# Mutations in a minibinder against surfactant protein B

The target was bovine pulmonary surfactant-associated protein B.

Target sequence: FPIPIPYCWLCRTLIKRIQAVIPKGVLAMTVAQVCHVVPLLVGGICQCLVERYSVILLDTLLGRMLPQLVCGLVLRCSS

Starting binder sequence: PSEEERKRMIANMIFAIFFVGVLIIFKLLKDFPNSKRARREALRIVRRLIRHVRFLINNSDKFADVYSEEHFDEFRELLKDLRRLERILN

Folding the sequences together gives this model.
Amino acid sequence: FPIPIPYCWLCRTLIKRIQAVIPKGVLAMTVAQVCHVVPLLVGGICQCLVERYSVILLDTLLGRMLPQLVCGLVLRCSS
Amino acid sequence: PSEEERKRMIANMIFAIFFVGVLIIFKLLKDFPNSKRARREALRIVRRLIRHVRFLINNSDKFADVYSEEHFDEFRELLKDLRRLERILN
Repeated sequence: FPIPIPYCWLCRTLIKRIQAVIPKGVLAMTVAQVCHVVPLLVGGICQCLVERYSVILLDTLLGRMLPQLVCGLVLRCSS
Repeated sequence: PSEEERKRMIANMIFAIFFVGVLIIFKLLKDFPNSKRARREALRIVRRLIRHVRFLINNSDKFADVYSEEHFDEFRELLKDLRRLERILN
């Protein structure tokens, strides 16, 4: 596990910790709100995710796979 | 606004700060991998997030109505991971 390359791992780890401190069941709504406030650089990535999935499916998916989805979109990490 | 709405707004704001901060850090590092300025800006954001999480941990009694002790265990782990990223960028 090379330290300089694993920004994907650190991204996933940090997002995992951050999602763990938000109440369950509201994750998708909170992410959507953040996407509306964030500049185009990161807001477009979030908005693309919200547009592709229903809120119900997105809440379930984010609760299980948020680090992989977010970090994949931001960093273009191969899983 | 009710007291429960205020607690939810506080938690959502704190989540948004860390979530957006992390996204910007890694976007900078990805888009500008050889830029010393981008690395310095990413490091500045990491240090700001470290200050925020330390403030939450050190004032846990003031946030006890918003966050449980389990949440503060996660904040302490978040601090460890942010310090690891700080060391890598420094």

All structures and binding outcomes described here were computed, not measured.

## Step 1: A16I

Predicted affinity following A16I turned out lower, and the starting design remained the parent. A16, in binder helix 1, had only grazed target V34. The bulkier, β-branched isoleucine gave no reliable model of the complex, leaving the cause uncertain.

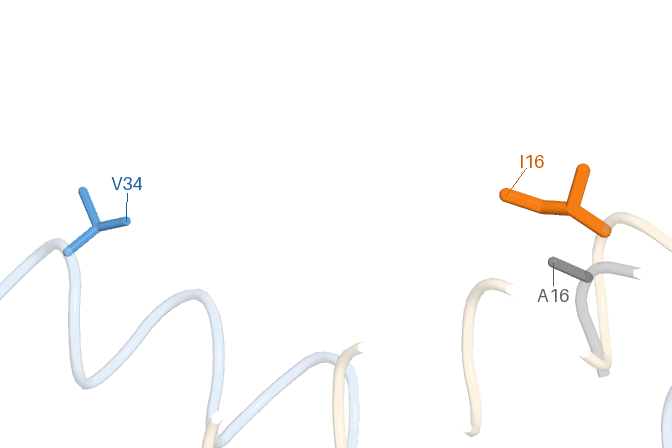
A16I beside target V34, with the old side chain gray, the new one orange and target residues blue. Throughout, dashed lines are the polar contacts of just the one model drawn; the description keeps to bonds found in a majority of the models.

## Step 2: F19I

With F19I in helix 1, binding was expected to decrease relative to the parent. The ring had lain against target I15, V34 and V70. Isoleucine is also hydrophobic, yet the variant could not be placed confidently, suggesting that shape mattered here.

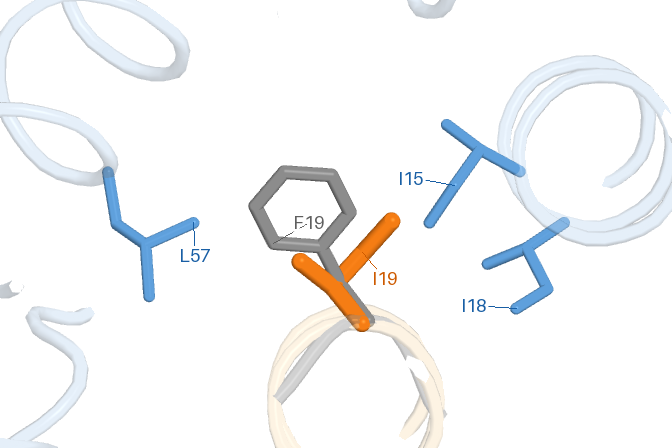
F19I near target I15, I18 and L57, with the old binder laid onto the new pose.

## Step 3: N12H

Versus the parent, N12H was predicted to bind slightly worse. In helix 1, N12 had touched target T30 and hydrogen-bonded to it. A histidine ring may not have reproduced the amide's fit, but its placement was too uncertain to tell.

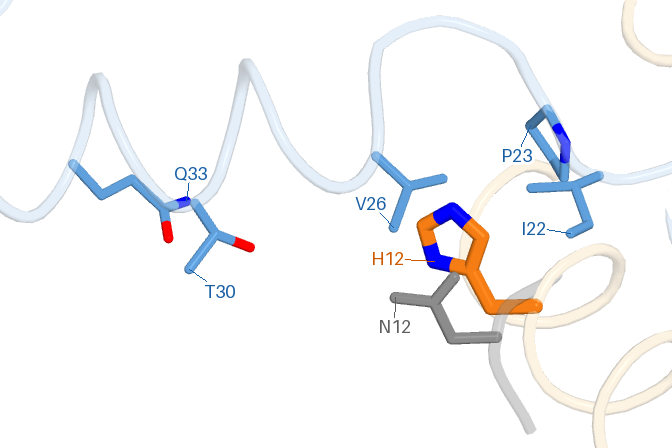
N12H with target I22, P23, V26, T30 and Q33.

## Step 4: L23M

L23M had essentially no effect on modelled binding and was not kept. The helix 1 leucine had met target V42 and V70, whereas methionine met V42, I45 and C46. Binder A16 and V20 gained hydrophobic contacts while N12 lost its hold on target T30, so gains and losses may have cancelled.

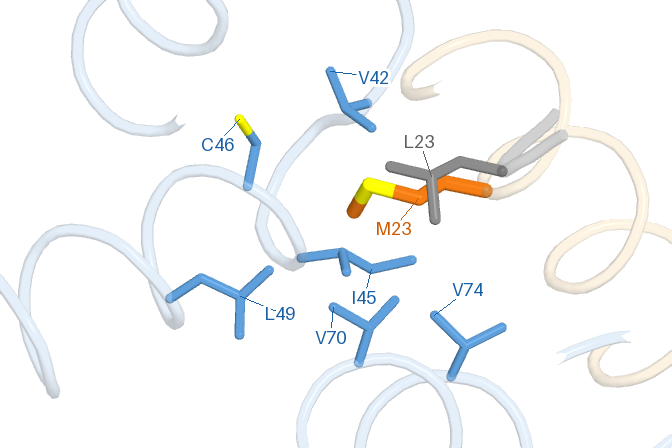
L23M among target V42, I45, C46 and V70.

## Step 5: F19W

The computed affinity of F19W came out behind the parent's. No dependable pose emerged. The larger indole may have been hard to accommodate where phenylalanine had met target I15, V34 and V70.

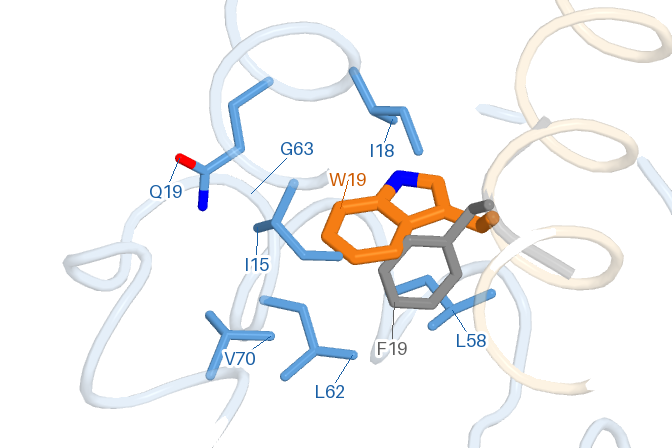
F19W near target I15, I18, L62 and V70, with the old binder laid onto the new pose.

## Step 6: K30W

Predicted affinity fell following K30W. The helix 1 lysine had rested against target L75, a reminder that its long hydrocarbon stem can serve in packing. The tryptophan variant yielded no trustworthy contacts to explain the loss.

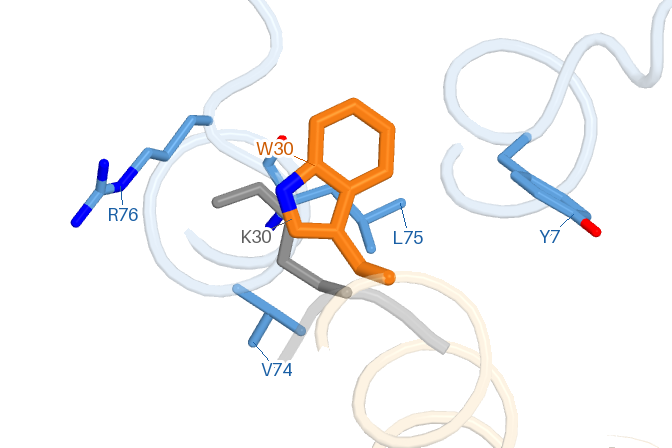
K30W with target Y7, V74, L75 and R76.

## Step 7: A16N and V22I

Once A16N and V22I were introduced together, binding was expected to increase, and this variant became the parent. N16 lightly brushed target T30, Q33 and V34. Farther along helix 1, I22 kept valine's partners, target L14, I15 and I18, while binder F19 gained contact with target I18.

Isoleucine's extra carbon may have filled that aliphatic patch better, and the amide may have suited its partly polar surroundings. This step could not separate their contributions.

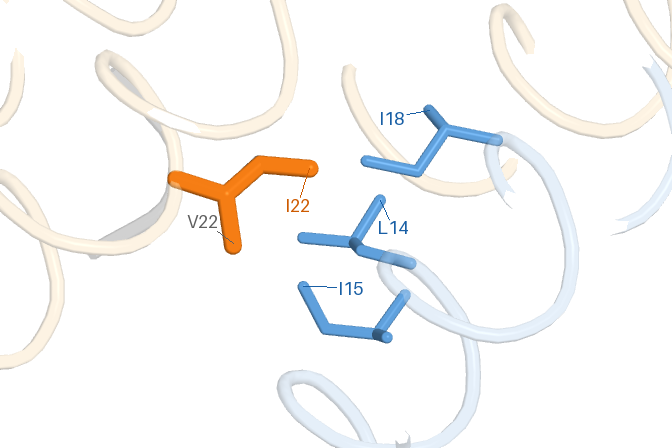
V22I against target L14, I15 and I18.

## Step 8: M13R and I22V

Versus the new parent, M13R with I22V bound worse in the prediction. Neither residue at helix 1 position 13 made lasting contact with the target, and valine still met target L14, I15 and I18. Binder N16 gained hydrogen bonds, but N12 lost one to target Q33, and F19 lost target I18. The result was consistent with a preference for isoleucine at 22, although the added charge could also have been responsible.

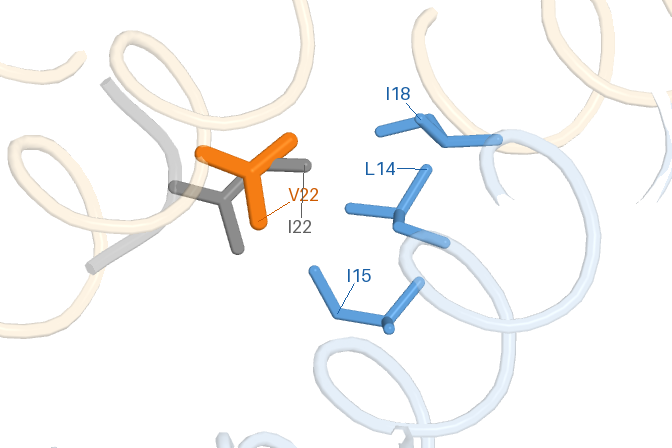
I22V against target L14, I15 and I18.

## Step 9: F15M

F15M was favorable for modelled binding and was carried forward. The helix 1 ring had touched target I18, I22, L27 and T30; methionine lay against target V21 and I22 in a shifted pose. Binder R8 and N16 now hydrogen-bonded to the backbone of target K24 and M29, respectively. The slimmer, flexible side chain plausibly let the helix settle differently.

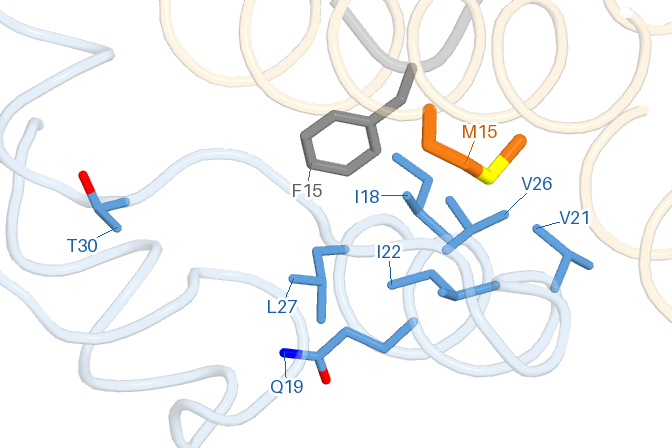
F15M among target I18, V21, I22, L27 and T30.

## Step 10: N16A

Set against the parent, the reversion N16A came out behind in predicted affinity. Alanine touched target V34 but could not replace the amide's hydrogen bond to the target M29 backbone. Binder R8 also lost its bond to target K24, and new backbone bonds from binder N12 apparently did not compensate. This single mutation supported a contribution from N16 in this parent.

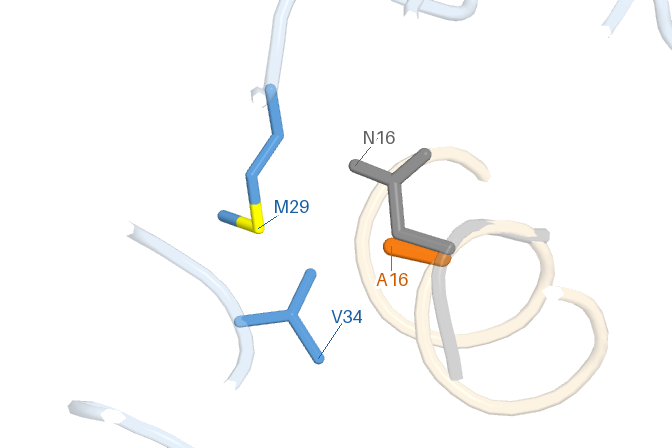
N16A near target M29 and V34, with the old binder laid onto the new pose.

## Step 11: F26I and D81Q

Computed affinity following F26I and D81Q turned out far lower, with no reliable pose. F26 in helix 1 had nestled among target Y7, L10, C11, L14 and L75, while D81 in helix 3 had formed a salt bridge with target R17. Losing the broad ring, the negative charge or both could have accounted for the drop.

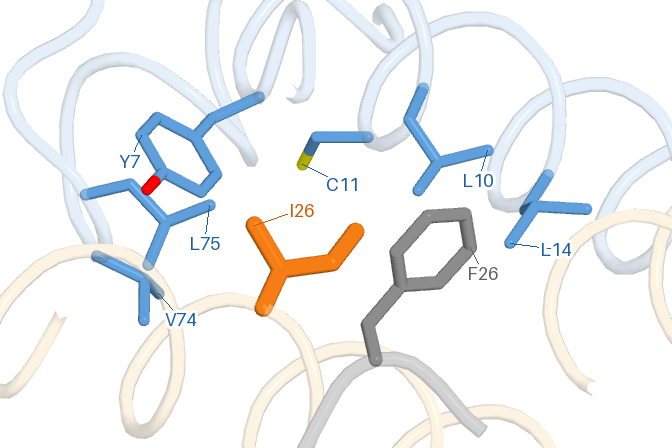
F26I among target Y7, L10, C11, L14 and L75.

## Step 12: N12L

With N12L, binding was expected to decrease sharply. Asparagine had touched target V26; leucine also reached M29, V34, V37 and V38. However, the pose shifted, and binder R8 and N16 lost their hydrogen bonds to the target backbone. The added hydrophobic contact may have drawn the helix into a poorer overall arrangement.

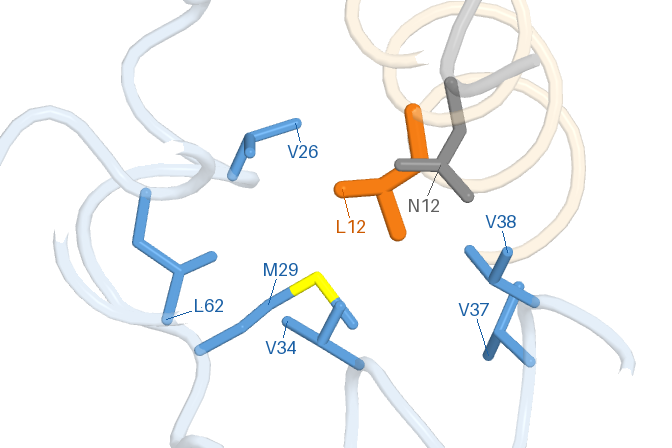
N12L near target V26, M29, V34, V37 and V38, with the old binder laid onto the new pose.

## Step 13: F19L

F19L was predicted to bind better than the parent and replaced it. Phenylalanine had by now lain against target I15, I18, Q19, I22, A28 and L62. In a shifted pose, leucine met target L57, T60 and L61 instead. Binder N12 gained a hydrogen bond to the target L27 backbone, and binder N16 and V20 both reached target V34, although N16 gave up its bond to target M29.

Leucine, smaller than the aromatics and free of isoleucine's β-branch, may have fitted this surface better. Isoleucine and tryptophan had been tried in an earlier parent, however, so the comparison was indirect.

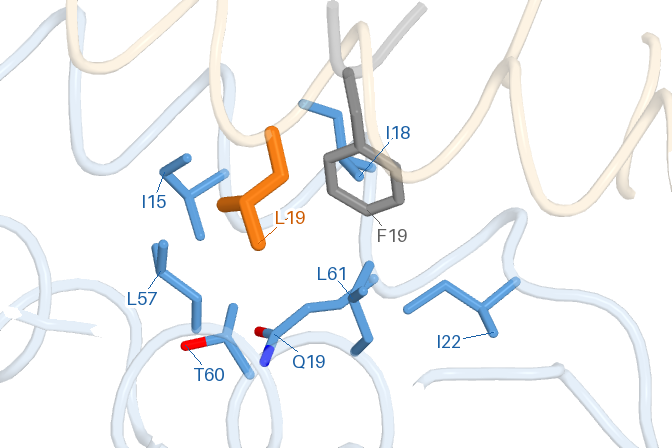
F19L with target I15, I18, L57, T60 and L61.

## Step 14: Y67L

Y67L was strongly unfavorable for predicted binding. Y67, in a binder loop, had rested on target P23, and the leucine variant could not be positioned reliably. Aromatic faces often pair well with proline rings, an interaction leucine cannot reproduce.

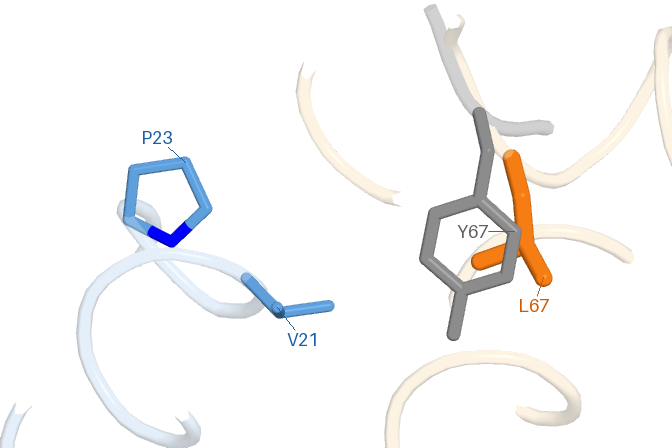
Y67L beside target V21 and P23.

## Step 15: M15F and Y67L

The modelled affinity of M15F with Y67L came out far behind the parent's. M15 and Y67 had together covered target V21, I22 and P23, and no credible pose survived their replacement. Because Y67L alone had been so costly, the effect of M15F could not be judged.

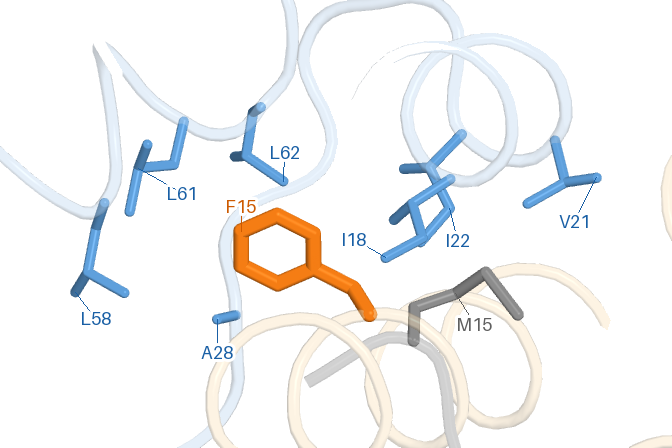
M15F near target I18, V21, I22 and L61.

## Step 16: Y67I

Predicted affinity following Y67I was far lower, and the complex was again ill-defined. Neither aliphatic replacement had stood in for tyrosine at target P23, suggesting that the loop needed its ring, or possibly its hydroxyl, beyond simple hydrophobicity.

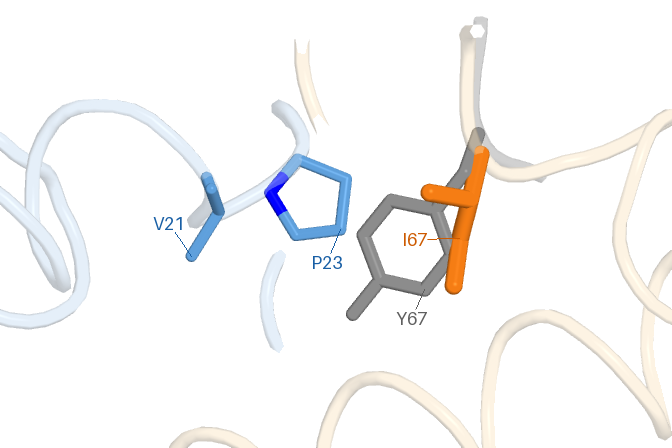
Y67I beside target V21 and P23.

## Step 17: K30F

Once K30F was introduced, binding was expected to fall steeply. Lysine had lain against target Y7 and L75; phenylalanine, like tryptophan earlier, gave no dependable pose. The position appeared to prefer a flexible, charged chain to a rigid ring.

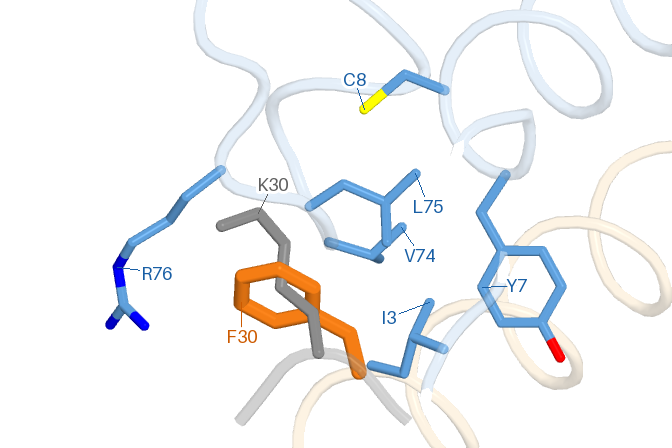
K30F with target Y7, V74, L75 and R76.

## Step 18: F18L

Versus the parent, F18L was predicted to bind about equally well, and it was not adopted. Both helix 1 side chains touched target I18, so aromaticity seemed dispensable there. Binder N12 exchanged its backbone partner, target L27, for the neighboring V26.

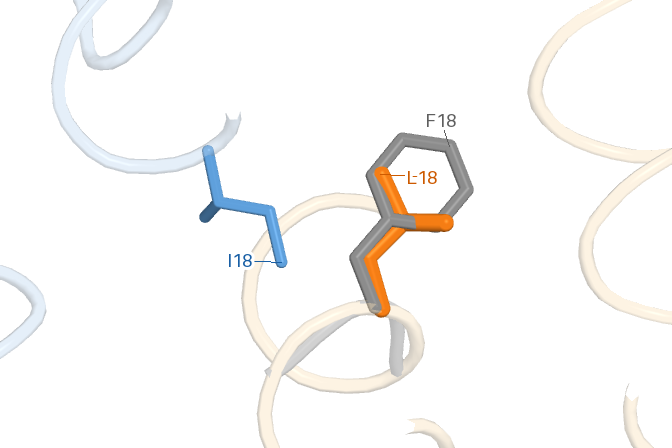
F18L against target I18.

## Step 19: M15F and F75L

M15F with F75L was strongly unfavorable for computed binding. F15 kept methionine's partners, target V21 and I22, and added P23 and V26; L75 in helix 3 still touched target V21. Binder N16 gained backbone hydrogen bonds, but R8 lost its bond to target K24, and binder I22 and F26 lost target I15 and L75, respectively. Local gains may have cost packing elsewhere, though neither mutation could be blamed alone.

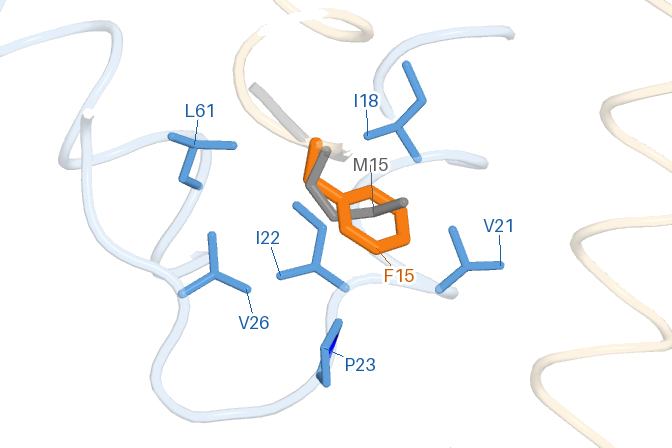
M15F among target V21, I22, P23 and V26.

## The resulting design

The best design was that of step 13, carrying F15M, A16N, F19L and V22I. It was predicted to bind far better than the start, with moderate confidence in its interface.

Final binder sequence: PSEEERKRMIANMIMNIFLVGILIIFKLLKDFPNSKRARREALRIVRRLIRHVRFLINNSDKFADVYSEEHFDEFRELLKDLRRLERILN

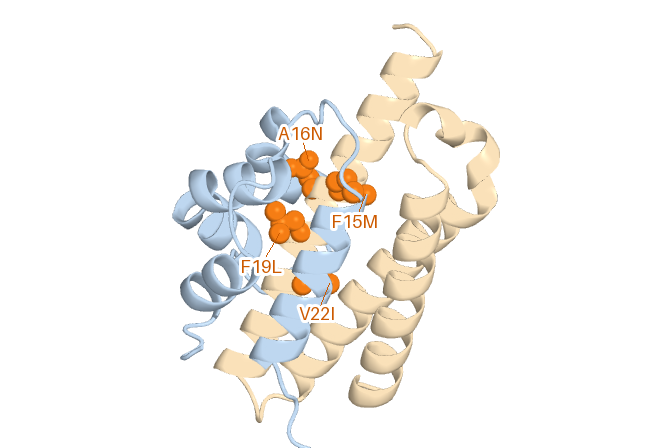
The final complex, with the target pale blue, the binder pale orange and side chains that differ from the start as orange spheres.

## What the target wanted from a binder

The predictions favored a largely hydrophobic helix 1 with closely matched shapes: flexible methionine at 15 against target V21 and I22, and leucine at 19 against target L57, T60 and L61. Binder I22 and F26 covered the patch around target L14, although neither was tested alone. Position 18 tolerated leucine, and position 23 tolerated methionine in the starting design.

Around this core, the models favored asparagines at binder positions 12 and 16, lysine at 30 and tyrosine at 67 against target P23. Binder R8 and N12 bonded to the target backbone, while E74 and D81 in helix 3 paired with target R17, salt bridges whose separate worth was not established.

The predictions argued against isoleucine or tryptophan at binder position 19, aromatics at 30, leucine or isoleucine at 67, alanine or isoleucine at 16, and the pairs F26I with D81Q and M15F with F75L. Leucine at 12 offered the broadest caution: even on this hydrophobic target, a side chain could touch more of the surface and leave predicted binding much weaker.